# A nanobody against a DUF190 domain-containing protein

The starting design is a nanobody that rests its three CDR loops and part of its framework against a largely helical face of its target, a DUF190 domain-containing protein from the TACK group.

Target sequence: MRTLDMWSLVIRIKRNDTFKGKRVHNMILDILKKGNISGATVWTGVSGYGKRGKSNFQIEGISVNMPLIIEVIDDLEKIESILPEIKEIIGDNGLVTVHKTGVV

Starting nanobody: QVQLVESGGGLVQAGGSLRLSCAASGSSISSYAMGWYRQAPGKQRELVAAIQRSGITNYGDFVKGRFTISRGNAKNTVYLQMNSLSVEDTAVYYCAAWRVLESGPLEQYWGQGTQVTVSS

Here is the predicted structure of the unmutated complex.
């Protein structure tokens, strides 16, 4: 079976993160739409730790600043076109990764 | 390793036109996505226009068909033609080059910026 080569963009932030008074995840979704990204999946983490400490949904409840993951699978050129804007708003306050992937 | 130098900025009356140029050295722009960003005082830097290695273009919503990005690979230069300028277009305009690497961080270079001022 042959796969179609595409790219996965994964953006790891926290749910309540803001940049200049706006929610980062909303800013990211708007950027993805402007870049003609076909779709995005948003996941909420139940636990994690990192530069800004740890979080645990089961212990801390829904009001805690929980991990949020935005995943996109699309063509390299579409993803590439929006990466500088995403890097600007996330800076050191999250993680952005890309990798090549095969779609069946 | 890529150096980008913008030119063509200045003062222009509303309704007027400017053409920005971004000369690259150190590497061929044919290997990069190229683009223009702008930043007005107190605002977030925002995408104006991008042109992919393939030649596909995209623009910020505020452009509304008024601007055109192009690349002259033989001159190693990227252009932004700006028409029907308004006061809201006043900003520092930055040229950028970037590409995704299969390993390593986003390869990204920025110019120093050129001021565009639109007067009424």

Numbering runs sequentially along each chain and follows no antibody scheme. In CDR2, R53 forms a salt bridge with target E80, and S54 hydrogen-bonds to target E77. In CDR3, W98 lies over target E80, S81 and P84, while V100 meets target W7, L76 and E80. Every structure and outcome here is computed, and none is measured.

Each round mutates the current lead, the best design so far.

## Round 1: R99K + V100N + E102R

Is R99K + V100N + E102R predicted to improve on the starting design? No, it is a large step backward.

The variant cannot be placed reliably on the target. Binder V100 originally sits against target W7 and L76, nonpolar neighbors that probably suit asparagine poorly, though the charge reversal at 102 may also matter.

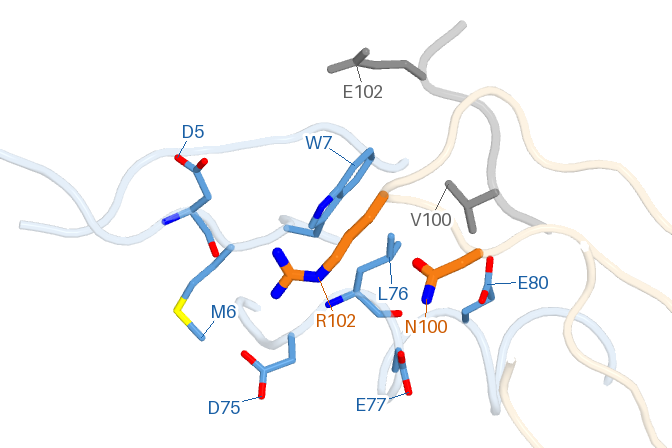
V100N + E102R overlaid on the earlier pose near target W7, L76 and E80, with old side chains gray, new ones orange and target residues blue. These views use one predicted model apiece and draw its polar contacts as dashes; the description keeps to bonds found in a majority of the models.

## Round 2: Q52M + W98I + Q108L

Does Q52M + W98I + Q108L damage the interface? No, it is predicted to benefit binding, and the variant becomes the current lead.

L108 settles against target P84, which glutamine only grazes, and M52 keeps the contact with target E77. I98 stays on target E80 and P84 but lacks tryptophan's hydrogen bond. Covering the nonpolar proline ring with leucine plausibly helps, although no mutation is tested alone.

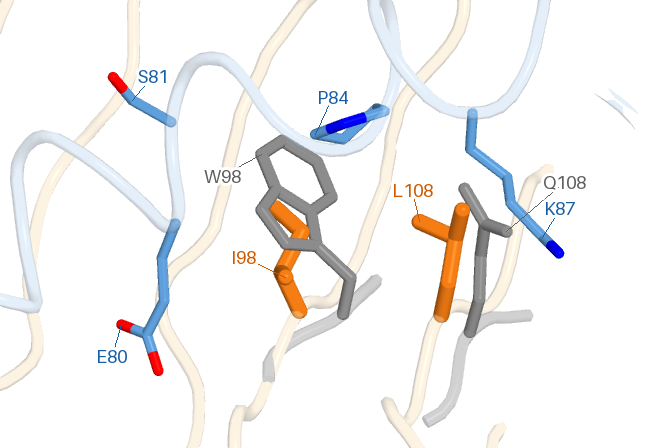
W98I + Q108L beside target E80, S81, P84 and K87.

## Round 3: Y59R + I98E + R99G

True or false: Y59R + I98E + R99G would favor binding. False; it is predicted to disfavor binding strongly.

No dependable pose emerges. Glutamate at 98 would put a negative charge where isoleucine touches target E80, inviting repulsion, and glycine may loosen CDR3.

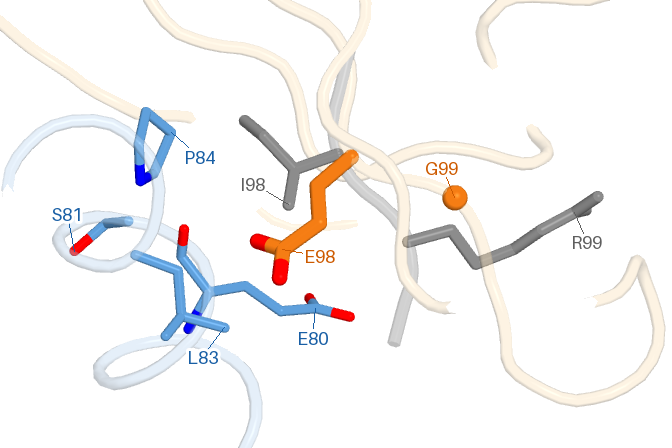
I98E + R99G overlaid on the earlier pose near target E80 and P84.

## Round 4: A33Y + Y59T

Is A33Y + Y59T expected to improve on the current lead? No, it is a step backward.

Y33 reaches beyond target E80 to E77 and S81, but binder positions 58 and 59 lose their hydrogen bonds to target G35 and N36. The added bulk may ease CDR2 away from that edge, or the threonine may be responsible.

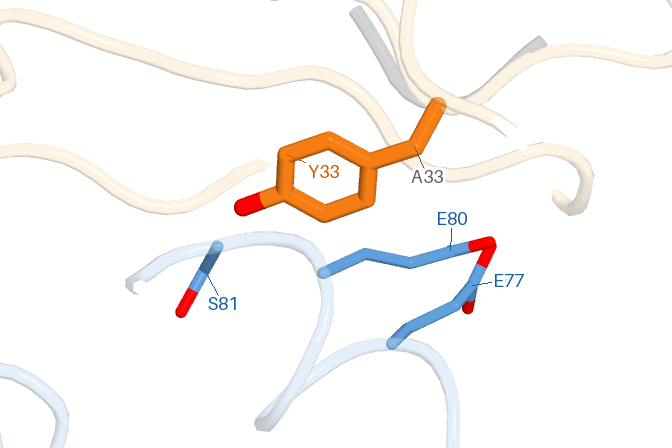
A33Y beside target E77, E80 and S81.

## Round 5: A33N + N58H + E102L

Does A33N + N58H + E102L harm the interface? Yes, predicted binding suffers badly.

In the current lead, N58 hydrogen-bonds to target G35, N36 and S81, and E102 pairs with target K100. Leucine cannot keep that salt bridge, and histidine may fit those bonds poorly. With the variant's placement uncertain, the cause stays open.

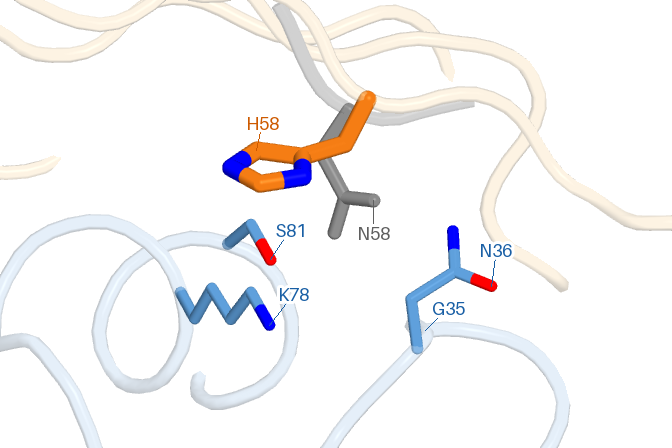
N58H near target G35, N36 and S81.

## Round 6: S54F + N58D + L106K

True or false: S54F + N58D + L106K would strengthen binding. False; modelled binding is far weaker.

The nanobody finds no convincing position. Phenylalanine removes the hydroxyl that S54 offers target E77, and aspartate at 58 cannot donate a hydrogen bond to the target G35 backbone. Losing these donors is a likely cost.

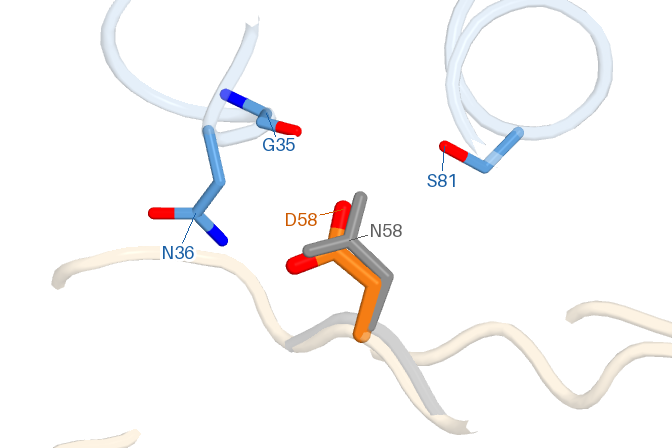
N58D overlaid on the earlier pose near target G35, N36 and S81.

## Round 7: I56T + N58Q

Is I56T + N58Q predicted to be an improvement? Yes, and it becomes the current lead.

T56, like isoleucine, only brushes target E77. Q58 keeps the hydrogen bond to target S81 but drops those to G35 and N36. These local contacts do not explain the gain, which may arise elsewhere: binder R45 now forms a salt bridge with target E88, and binder Q44 meets target M27.

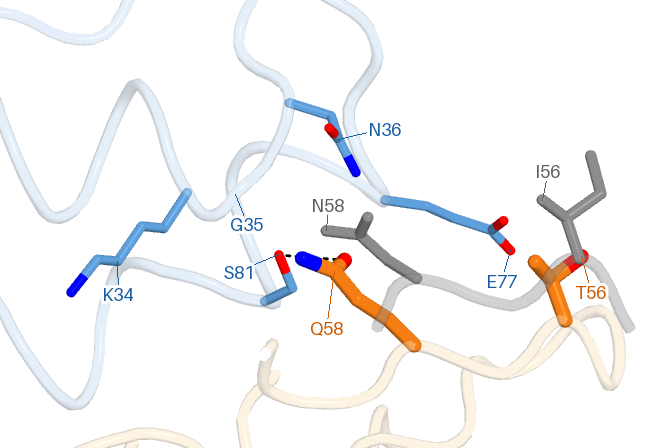
I56T + N58Q near target G35, N36, E77 and S81.

## Round 8: L106G + L108H

Would L106G + L108H damage the interface? Yes, binding is expected to suffer greatly.

The current lead's L108 covers target P84 and K87, whereas L106 hardly reaches target L83. The variant has no trustworthy pose, perhaps because histidine is too polar for that patch or glycine makes the loop too flexible.

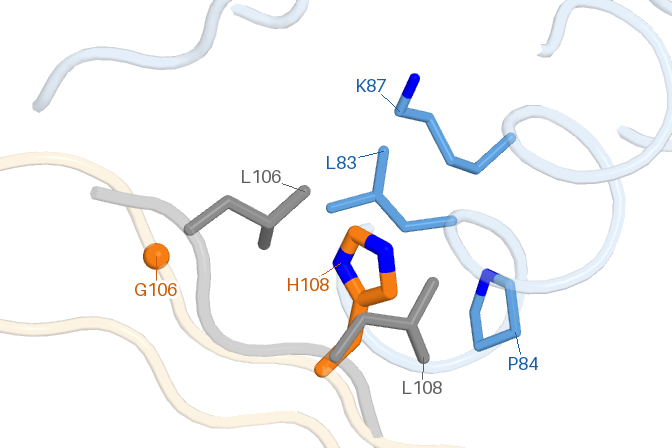
L106G + L108H overlaid on the earlier pose near target L83, P84 and K87.

## Round 9: R53N + L101F

True or false: R53N + L101F would favor binding. False; the prediction is far worse.

Short, neutral N53 loses the salt bridge to target E80, and binder V100 also lets go of that glutamate. Position 101 only skims target W7 with either side chain, so the missing arginine is the likelier cause.

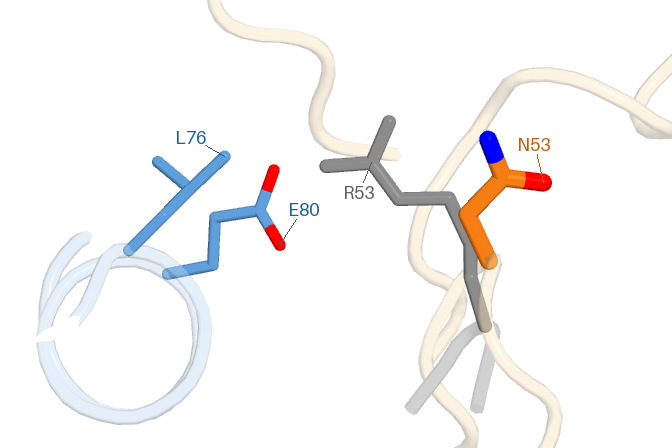
R53N beside target L76 and E80.

## Round 10: S54R + Q58R + V100H

Does S54R + Q58R + V100H improve predicted binding? No, it is a major setback.

R54 gives up serine's hydrogen bonds to target E77, and H100 loses valine's packing against target L76 and E80. R58 and H100 gain hydrogen bonds to the target backbone at G35 and V98, but these apparently cannot replace the close fit of the smaller residues.

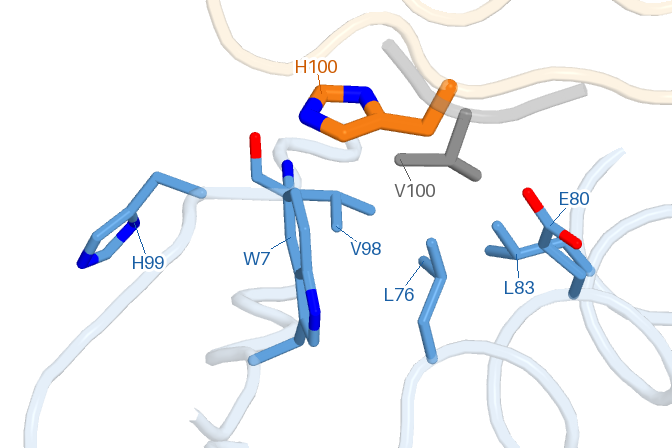
V100H among target W7, L76, E80 and V98.

## Round 11: Q58D + V100N + L108E

Does Q58D + V100N + L108E weaken the interface? Yes, computed binding falls sharply.

No reliable placement is found. Polar side chains replace both V100, which nestles among target W7, L76 and V98, and L108, which covers target P84. Burying them would probably cost favorable contacts with water, even with target K87 near the new glutamate.

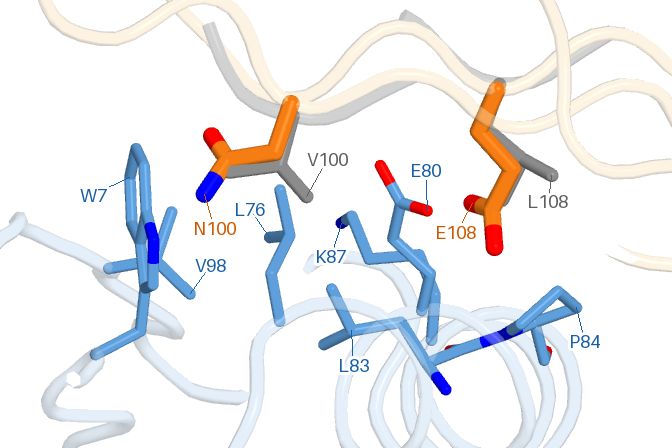
V100N + L108E overlaid on the earlier pose near target W7, L76, P84 and K87.

## Round 12: A33W + Q58S

True or false: A33W + Q58S would help binding. False; it is predicted to disfavor binding.

W33 adds contact with target S81, but the shorter S58 loses its hydrogen bond to that residue. Binder Y37 and L47 also lose bonds to the target helix. As in round 4, a large ring at 33 may crowd the fit, though again it has a companion mutation.

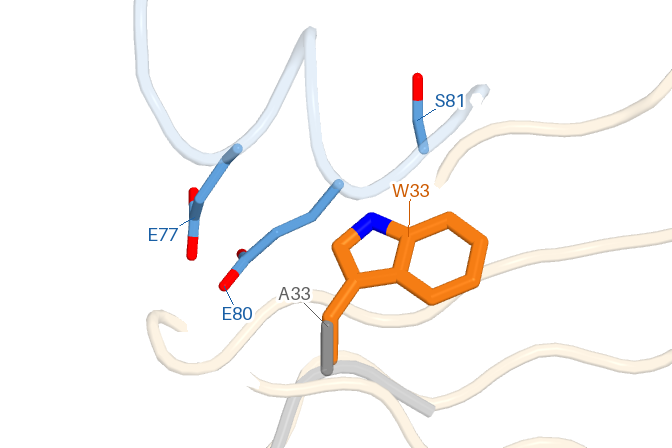
A33W beside target E77, E80 and S81.

## Round 13: I98W + E102D

Is I98W + E102D predicted to beat the current lead? No, the two are roughly equal, and the lead stays.

W98 regains its hydrogen bond to the backbone of target E80, while the shorter D102 loses the salt bridge to target K100. Gain and loss may cancel.

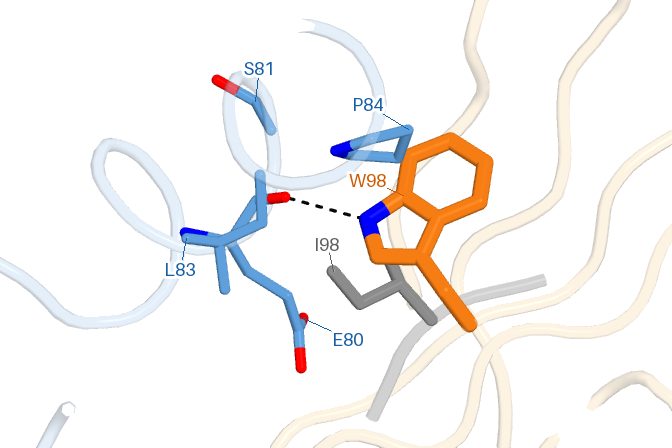
I98W beside target E80, L83 and P84.

## Round 14: M52R + L108K

Does M52R + L108K damage the interface? Yes, predicted binding suffers severely.

In the current lead, M52 lies against target E77 and S81, and L108 against target P84 and K87. The variant finds no settled pose. Lysine may be repelled by target K87, and arginine may fit poorly despite the acidic surroundings.

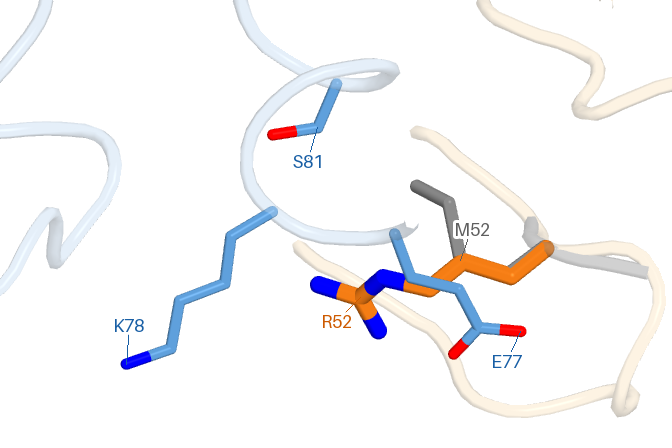
M52R overlaid on the earlier pose near target E77, K78 and S81.

## Round 15: A33N + I98W

True or false: A33N + I98W would favor binding. True, by prediction, and this variant becomes the current lead.

N33 hydrogen-bonds to target E80, which alanine merely rests against, and W98 bonds to the same residue's backbone. Binder T56 also gains a bond to target E77. Since I98W only ties in round 13, the difference could reflect adding N33, keeping E102, or both.

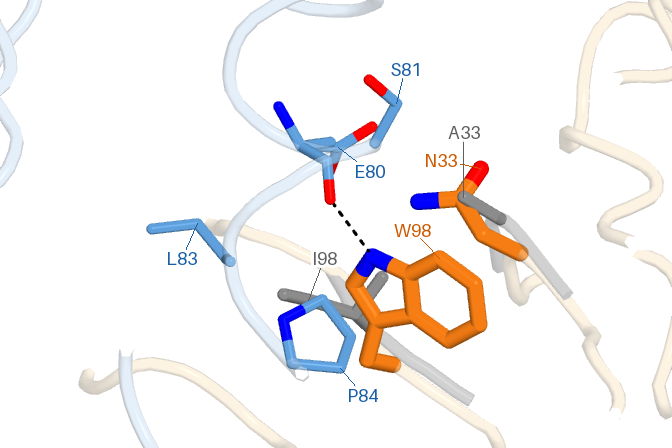
A33N + I98W beside target E80, S81 and P84.

## Round 16: T56H + E102Y + L108W

Is T56H + E102Y + L108W expected to be an improvement? No, it is about level and is not carried forward.

The nanobody shifts on the target. Y102 trades the salt bridge with target K100 for hydrogen bonds to target D5 and W7. H56 loses target E77, and W108 keeps target K87 but leaves P84. A new salt bridge from binder E46 to target K20 may help offset the losses.

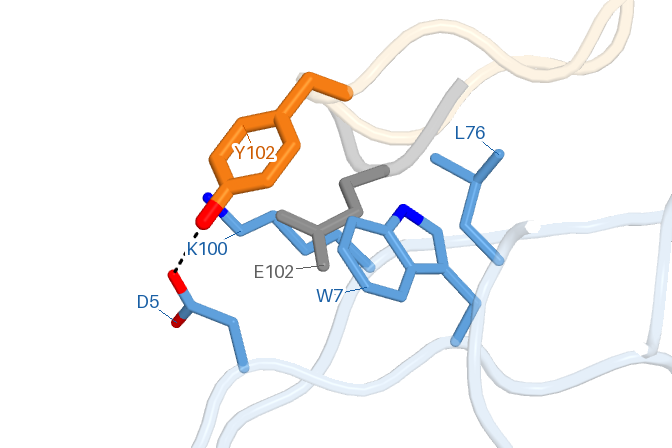
E102Y near target D5, W7 and K100, with the old binder overlaid on the new pose.

## Round 17: T56S + L108G

Does T56S + L108G harm the interface? Yes, modelled binding suffers heavily.

S56 preserves the hydrogen bond to target E77. G108 has no side chain to cover target P84 and K87, and nearby binder W110 loses its hold on target E88. Removing the leucine is therefore the more probable cause.

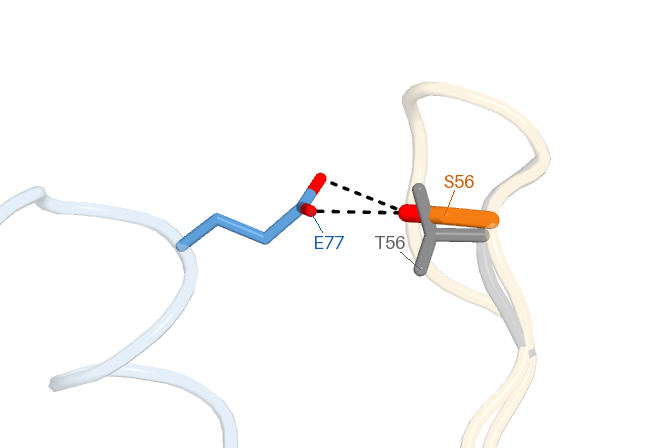
T56S beside target E77.

## The resulting design

The best design comes from round 15 and carries A33N + Q52M + I56T + N58Q + Q108L, with W98 restored. It is predicted to bind far better than the start, with moderate confidence in the modelled interface.

Final nanobody: QVQLVESGGGLVQAGGSLRLSCAASGSSISSYNMGWYRQAPGKQRELVAAIMRSGTTQYGDFVKGRFTISRGNAKNTVYLQMNSLSVEDTAVYYCAAWRVLESGPLELYWGQGTQVTVSS

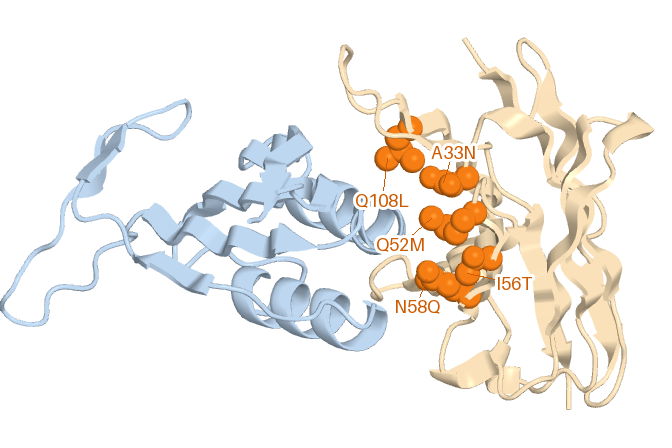
The final complex, with the target pale blue, the binder pale orange and side chains that differ from the start as orange spheres.

## What this target wants

The predictions favor hydrogen-bond donors and a well-placed positive charge around the target's acidic helix. Binder N33, R53 and W98 engage target E80, the small hydroxyl residues S54 and T56 reach target E77, and framework R45 and W110 hold target E88.

They also favor nonpolar cover: compact valine at binder 100 against target W7, L76 and V98, leucine at 108 over target P84 and K87, and methionine at 52 along the helix. Isoleucine also serves at 98, and an amide is preferred at 58. Glutamate at 102 pairs with target K100, although tyrosine there and tryptophan at 108 are tolerated together in a shifted pose.

Designs fare worse in the predictions with polar residues at binder 100, a charge, histidine or glycine at 108, glutamate at 98, bulky residues at 33 or 54, or the loss of R53. These mutations all come in combinations, so each single-position preference remains an inference.